# Nanobody substitutions against the CopY repressor

The target is the transcriptional repressor CopY from Planctomycetia.

Target sequence: MPPNSQQLSDAESDVLKTLWRLGPSTARQINEDLQQQGQTWAHTTVLTLLQRLEAKQCVHIDKSSFAHIFRPAVTRDKLLRGRVTDLIENFCDGAASPMLQALVKGHRFSDDEIAQFRDLLDKLEQRGKRTQD

Starting nanobody, numbered sequentially along the chain: QVQLVESGGGLVQAGGSLRLSCAASGSISSFSLEGWYRQAPGKQRELVATITSNGIPEYADSVKGRFTISRDNAKNTVYLQMNSLKPEDTAVYYCRHRFYSGPDVYDYWGQGTQVTVSS

Folding the sequences together gives this model.
């Protein structure tokens, strides 16, 4: 089965992260920022990556001016939620618990992150109680 | 709603310098592109320079090396430093805030400031 638009190469991910940082930008502005981050790609390579991201619905192109303006079509949060859902469906048989256990066991959490998780779990528990009324 | 106020235009002799300012009031989204445009009489409005939120500029070929765009995010202000001015730079200069909302594109323009370069 060929990969769908949700699979990004490392290079494509780097370009998308740049757009999340810059907002709407020309390809030249995107490549300037990539060079400041240590990438050495040609301008044509950046254009190719942007076209691939547009085909994967990760980038919008505003063609209404001489220099095309590129912007993200998805937020980081939306992309992350989509990838987590795919992992749950593909490797966890639709159950979230194996994914959550893997995350907890494989990652060190700061005290602030633990507090955030407790808050999220409390909110999730409240939603469950409201549906049983 | 964003309101944009340009200032700094005027009459200057060829070879001189001017600094334009564009102050924004209201909420400015980090998902906007800031820029300067100009329009000479009888001509289409043309892009002069843009700047990203983290300060990466881009210039039209006709002004490259002579003009510098910059921003002060604390003041919500974008600047255009214009050096080595030529009579061909004579135009009304507009700042522009382009905002994107889903498929829609919204442009906010200032009223413009006249720049006149005499020979």
């Amino acid at each position: 089965m060929p990969p769908n638009s949700q699979q990004l190469s490392d290079a494509e991910s780097d370009v998308l992260k740049t757009l999340w940082r810059l907002g709407p930008s020309t390809a030249r502005q995107i490549n300037e920022d990539l060079q400041q981050q240590g990438q050495t790609w040609a301008h044509t390579t950046v254009l190719t990556l942007l076209q691939r991201l547009e085909a994967k619905q990760c980038v919008h192109i505003d063609k209404s001016s001489f220099a095309h303006i590129f912007r993200p079509a998805v937020t980081r949060d939306k992309l992350l939620r989509g990838r987590v859902t795919d992992l749950i469906e593909n490797f966890c048989d639709g159950a979230a618990s194996p994914m959550l256990q893997a995350l907890v066991k494989g990652h060190r959490f700061s005290d602030d992150e633990i507090a955030q998780f407790r808050d999220l779990l409390d909110k999730l528990e409240q939603r469950g109680k409201r549906t049983q009324d | 709603q964003v309101q944009l106020v340009e200032s700094g235009g005027g009459l200057v002799q060829a070879g001189g310098s001017l600094r334009l300012s564009c102050a924004a009031s209201g909420s400015i989204s980090s998902f906007s592109l800031e820029g300067w445009y100009r329009q000479a009489p009888g001509k289409q409005r043309e892009l002069v320079a843009t700047i990203t939120s983290n300060g990466i500029p881009e210039y039209a070929d006709s002004v490259k090396g002579r003009f510098t765009i910059s921003r002060d995010n604390a003041k919500n202000t974008v600047y255009l430093q214009m050096n080595s001015l030529k009579p061909e730079d004579t135009a009304v200069y507009y700042c522009r805030h382009r905002f994107y909302s889903g498929p829609d594109v919204y442009d906010y323009w200032g009223q413009g400031t006249q720049v006149t370069v005499s020979s």

All structures and binding outcomes here were computed, and none was measured.

## The three CDR loops

The first variant combined N54→S in CDR2 with G102→P in CDR3, and was expected to hurt binding relative to the starting design, the initial reference. N54 had rested against the target's L22, while the backbone of G102 hydrogen-bonded to the target's R71. The variant could not be placed reliably on CopY. Proline may have restricted a loop that needed glycine's flexibility, but either substitution could have been responsible.

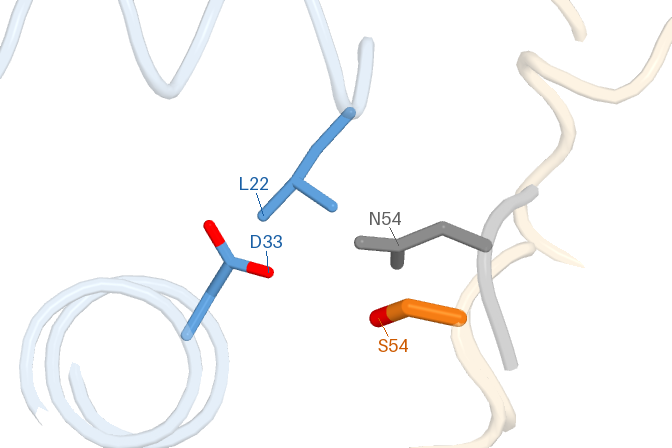
N54→S near target L22 and D33, with the old side chain in gray, the new one in orange and target residues in blue. The close-ups each come from a single predicted structure, whose polar contacts are dashed; only those that persist from model to model count as bonds in the text.

L33→S, in CDR1, was predicted to make little difference. Leucine had covered the target's P24 and I69, whereas the smaller, polar serine only grazed I69. New contacts may have compensated: the binder's F31 reached target P72, T52 reached P24, and N54 hydrogen-bonded to the backbone of L22. The reference kept its leucine.

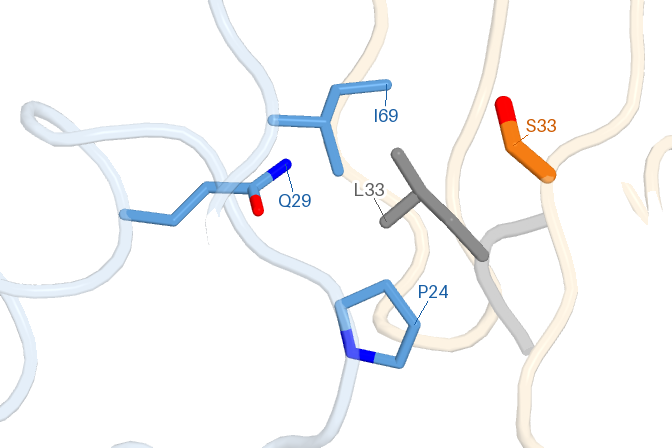
L33→S with target P24, Q29 and I69.

R98→L and S101→R, both in CDR3, were expected to help greatly, and this variant became the reference. R98 had formed a salt bridge with target D62 and a hydrogen bond with S64. Leucine instead settled against P24, whose nonpolar ring suits a hydrocarbon side chain. Position 101 made no lasting target contact as either residue.

The pose also shifted. The binder's R96 took over the salt bridge to D62, V105 met target R71, and Y100 left D62 and R71 for P72. The gain may have come from this whole rearrangement, and neither substitution can be credited alone.

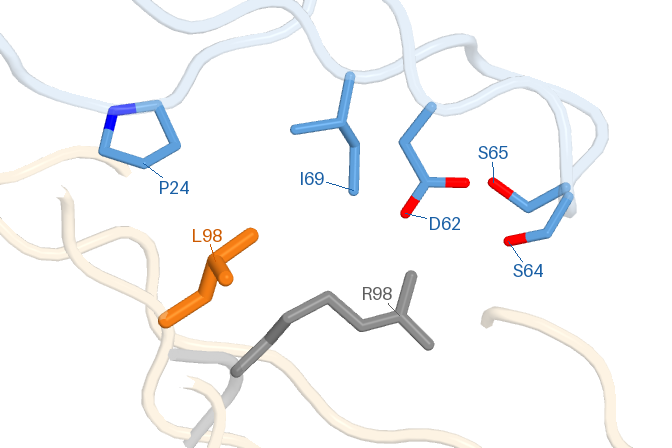
R98→L with target P24, D62, S64 and I69.

Pairing N54→V with I56→L in CDR2 was expected to hurt. In the new reference, N54 hydrogen-bonded to target D33, which valine's side chain could not do, although it still touched L22. Leucine at 56 kept the backbone hydrogen bond to target Q29, but its packing moved from Q29, E32 and D33 to L22 and D33. The binder's A60 also lost target F66. Giving up a polar partner for D33 and disturbing the fit along the helix were both plausible costs.

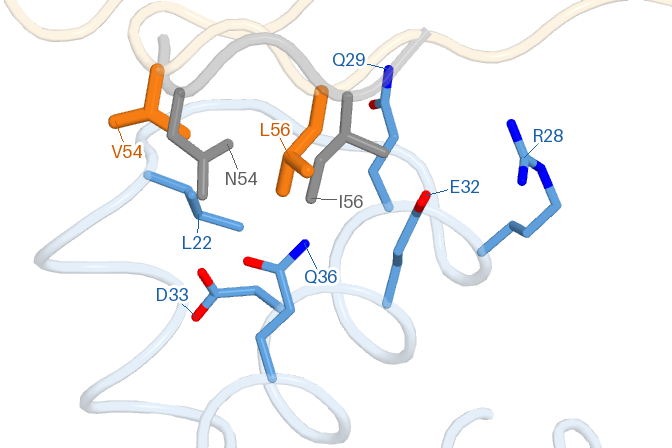
N54→V and I56→L with target L22, Q29, E32 and D33.

## CDR3 and the surface around P24 and R71

On its own, Y100→V was expected to help, and it was carried into the reference. Tyrosine had leaned on the target's P72, while valine lay against R71. Arginine has a hydrocarbon stretch below its charged tip, and a compact nonpolar residue may have fitted there more comfortably than a large aromatic ring.

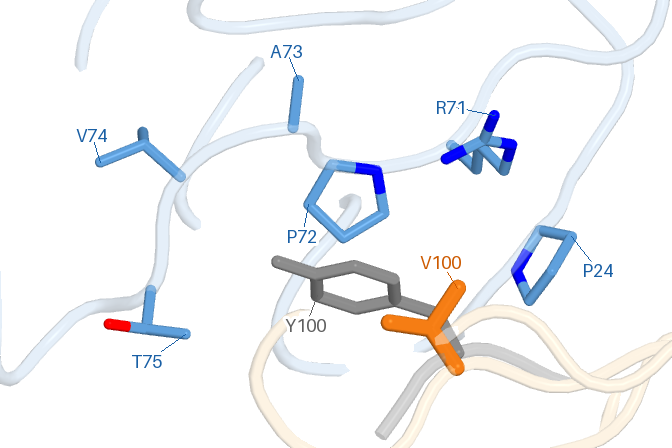
Y100→V with target P24, R71 and P72.

Next door, F99→Y left predicted binding essentially unchanged and was not adopted. Both rings only brushed target P24, so the added hydroxyl apparently had little to offer the interface.

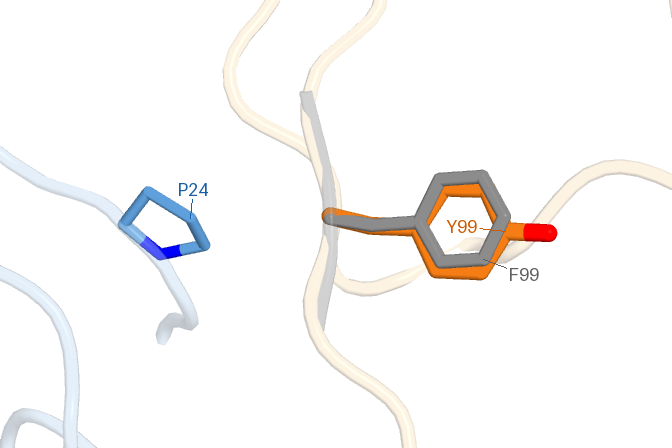
F99→Y beside target P24.

## CDR2 and the helix from L22 to D33

The model expected L33→Y together with S53→L to hurt. Tyrosine retained target P24 and I69 but lost leucine's contact with S25. S53 had hydrogen-bonded to the backbone of target L22, and leucine rested on that residue with a bond between the two backbones.

More changed farther away. The binder's L47 and A60 both lost target F66, T50 lost its hydrogen bond to Q29, and D107 came close to the similarly charged D62. The two bulkier side chains may have nudged the nanobody out of its fit.

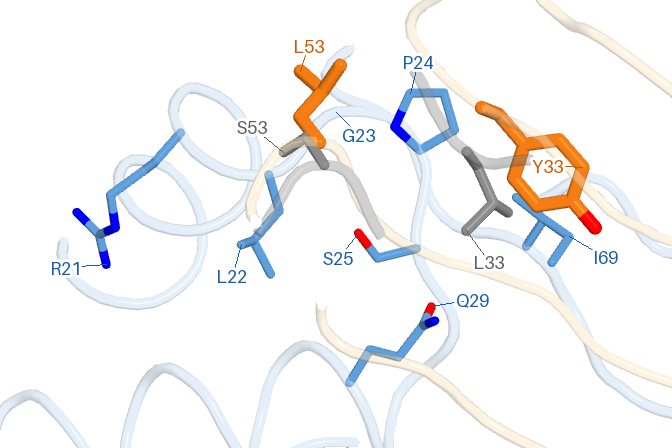
L33→Y and S53→L with target L22, P24, S25 and I69.

T50→L with I51→L was expected neither to help nor to hurt, so the reference stood. Threonine had hydrogen-bonded to target Q29, and with leucine a backbone hydrogen bond linked the two positions. Residue 51 only skimmed Q29 in either form. This suggested that the threonine hydroxyl was dispensable.

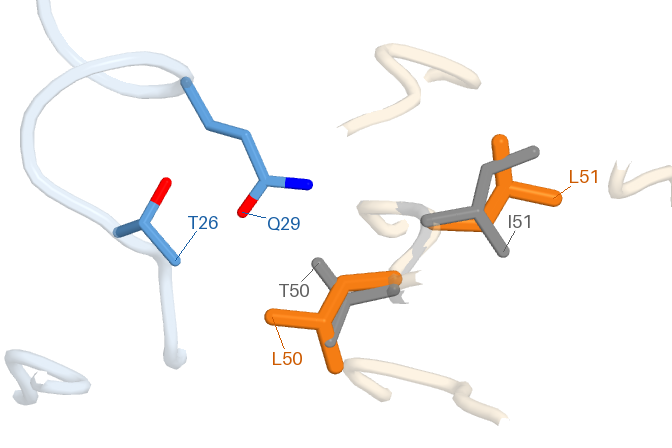
T50→L and I51→L with target T26 and Q29.

A variant carrying I56→V and G102→S was expected to hurt badly. Valine, one carbon shorter than isoleucine, kept the backbone bond to target Q29 and the packing against Q29 and E32, but no longer reached D33. Position 102 stayed at the fringe of target T75. These small contact changes did not explain so large a drop, though the loop may have needed a backbone shape that favors glycine.

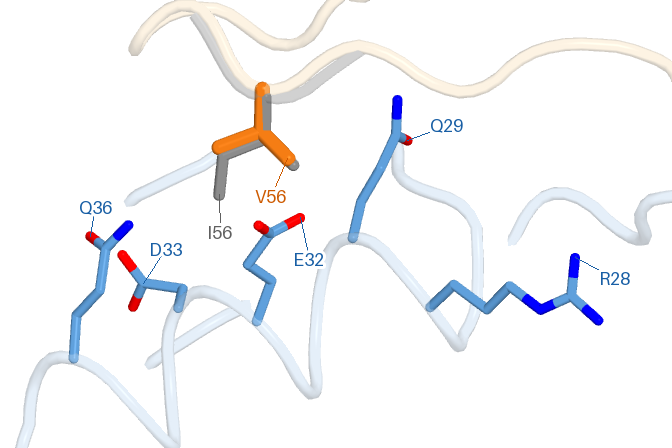
I56→V with target Q29, E32 and D33.

P57→T plus Y59→V was also expected to hurt, though less severely. The backbone of P57 had hydrogen-bonded to target R28, whereas threonine managed only a slight touch on Q29. Valine gave up tyrosine's light contact with target F66, and the binder's L47 lost F66 as well. Proline's rigidity may have held the backbone ready for R28, although the pair was never separated.

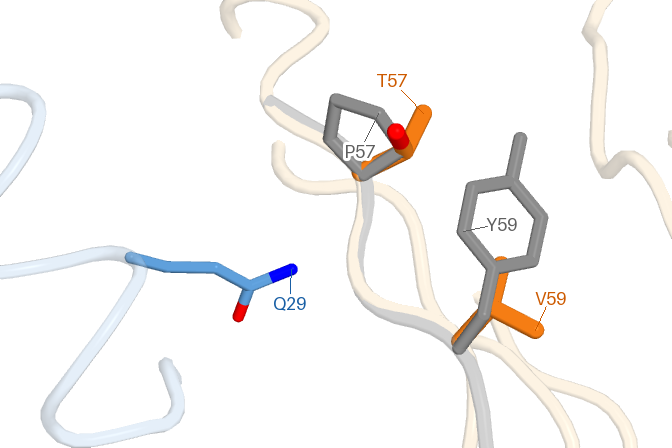
P57→T and Y59→V near target Q29.

## The patches at P24, Q29 and F66

No real change in binding was predicted for I51→V with L98→F, and neither was retained. Position 51 remained marginal to target Q29. Phenylalanine at 98 kept P24 and extended to the target's I69, so this nonpolar patch seemed to accept a larger side chain without rewarding it.

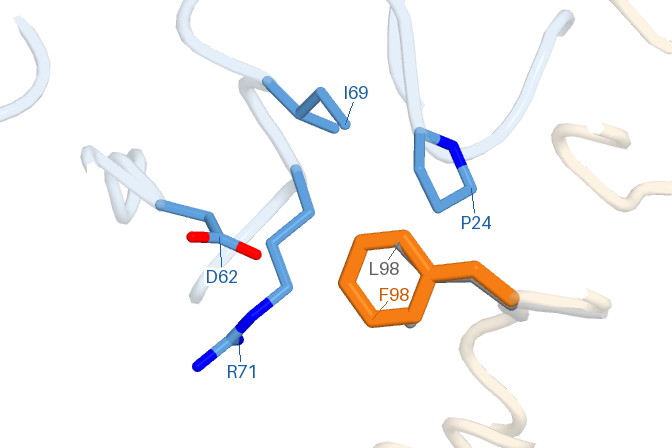
L98→F with target P24, D62, I69 and R71.

T50→P and T52→S together were expected to help, and both entered the reference. Proline gave up threonine's hydrogen bond to target Q29 and sat lightly against T26, Q29 and F66. Serine at 52 stayed against Q29, as threonine had. Elsewhere, the binder's E58 gained contact with F66, while I56 lost D33 and R96 lost its salt bridge to D62.

Closer seating near F66 may have outweighed those losses, but the contacts did not clearly account for the gain. The result did suggest that neither the D62 salt bridge nor the contact between I56 and D33 was essential.

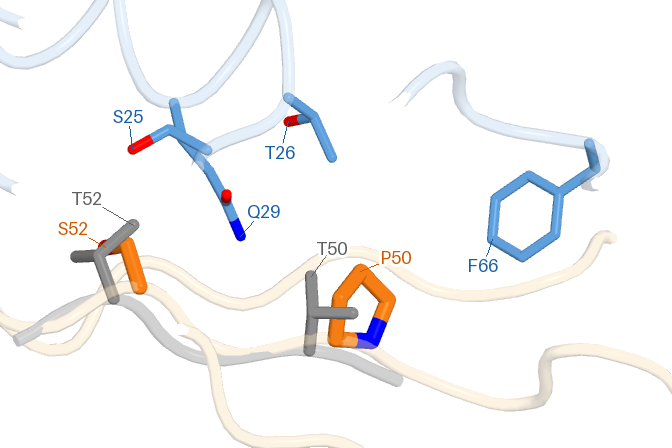
T50→P and T52→S with target S25, T26, Q29 and F66.

## The site formed by T26, R28 and F66

Introducing E58→R and V100→A was expected to hurt severely. E58 had hydrogen-bonded to target T26 and nestled against T26, R28 and F66, while V100 by now touched both P24 and R71. The model found no dependable binding mode for the variant. Arginine would have put a positive charge beside the target's R28, and alanine would have offered less nonpolar surface, so either could have contributed.

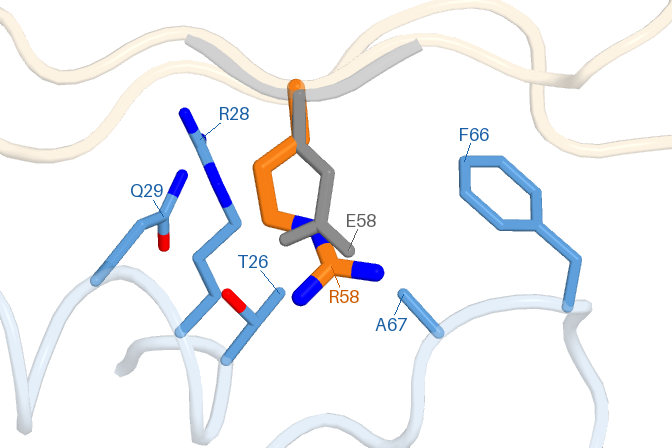
E58→R, with the variant laid onto the reference pose, near target T26, R28 and F66.

For P50→Y with E58→Y, the expected harm was again large. The nanobody adopted a different pose, with Y50 against target P24 and R71, and Y58 against P72. Both positions had left the site around T26 and F66, perhaps because it could not accommodate both aromatic rings.

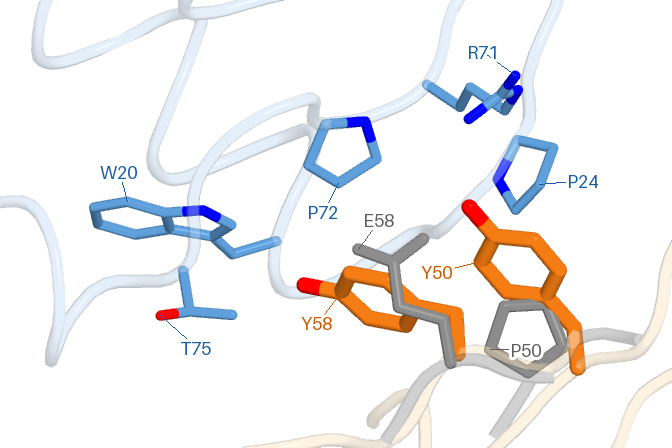
P50→Y and E58→Y, with the reference binder laid onto the new pose, near target P24, R71 and P72.

E58→R, this time paired with G102→N, was expected to hurt heavily. The reference had E58 at target T26, R28 and F66, and G102 just grazing T75, but the variant had no trustworthy placement. Repulsion from R28 was again a plausible cause. However, every variant that replaced G102 had also fared worse, so the arginine could not take the blame alone.

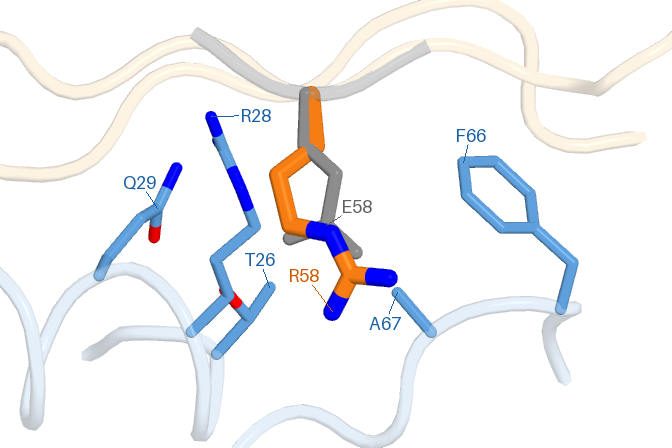
E58→R, with the variant superimposed on the reference pose, beside target T26, R28, F66 and A67.

## Contacts near L22 and P72

With F31→E and V100→I, predicted binding stayed about level, and the reference was kept. F31 had loosely bordered target residues R21 through P24, while glutamate rested against L22. Isoleucine preserved valine's contacts with P24 and R71 and added P72. Position 100 thus appeared to tolerate a slightly larger branched side chain.

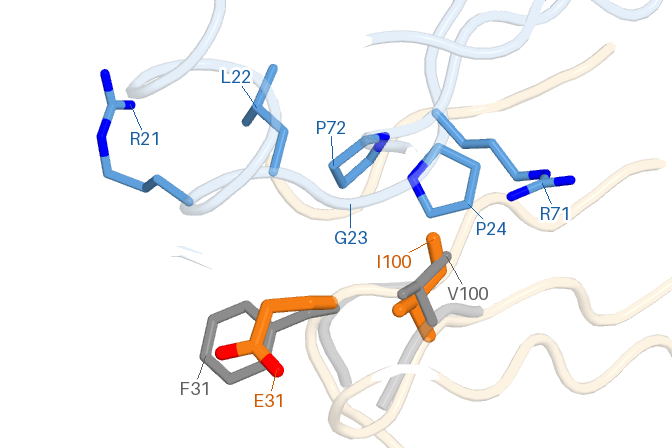
F31→E and V100→I with target L22, P24, R71 and P72.

## What the predictions favor against CopY

The best design overall carried T50→P, T52→S, R98→L, Y100→V and S101→R. It had a confidently modelled interface and was expected to bind far better than the starting nanobody.

Final sequence: QVQLVESGGGLVQAGGSLRLSCAASGSISSFSLEGWYRQAPGKQRELVAPISSNGIPEYADSVKGRFTISRDNAKNTVYLQMNSLKPEDTAVYYCRHLFVRGPDVYDYWGQGTQVTVSS

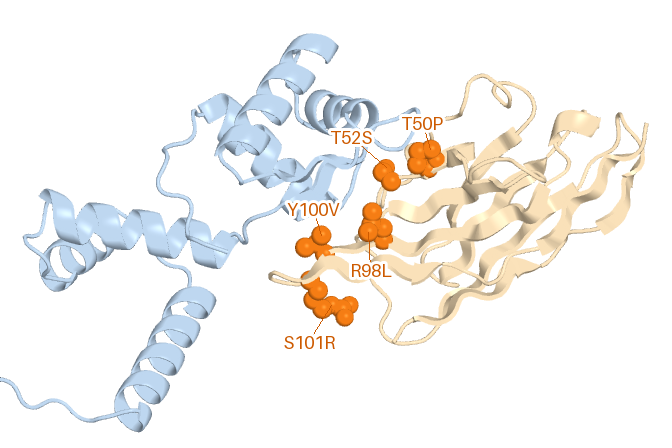
The final complex, with the target in pale blue, the binder in pale orange and side chains that differ from the start as orange spheres.

The predictions favor nonpolar coverage of the target's P24, I69 and R71. That means leucine or phenylalanine at binder position 98 and valine or isoleucine at 100, supported by V105 and the more forgiving L33. Of these choices, only valine over tyrosine at 100 was isolated as a gain.

Along the target helix, they favor small polar residues at 52 to 54, with S53 bonding to the L22 backbone and N54 to D33. They also favor I56 against Q29 and E32, and P57 with its backbone bonded to R28. Glutamate at 58 suits the hydroxyl of T26 and the positive charge of R28, with a compact proline at 50 nearby and the framework's L47 and A60 against F66.

The changes to avoid, on evidence from paired substitutions, are arginine at 58, tyrosines at both 50 and 58, added bulk at both 33 and 53, and replacement of N54, I56, P57 or G102.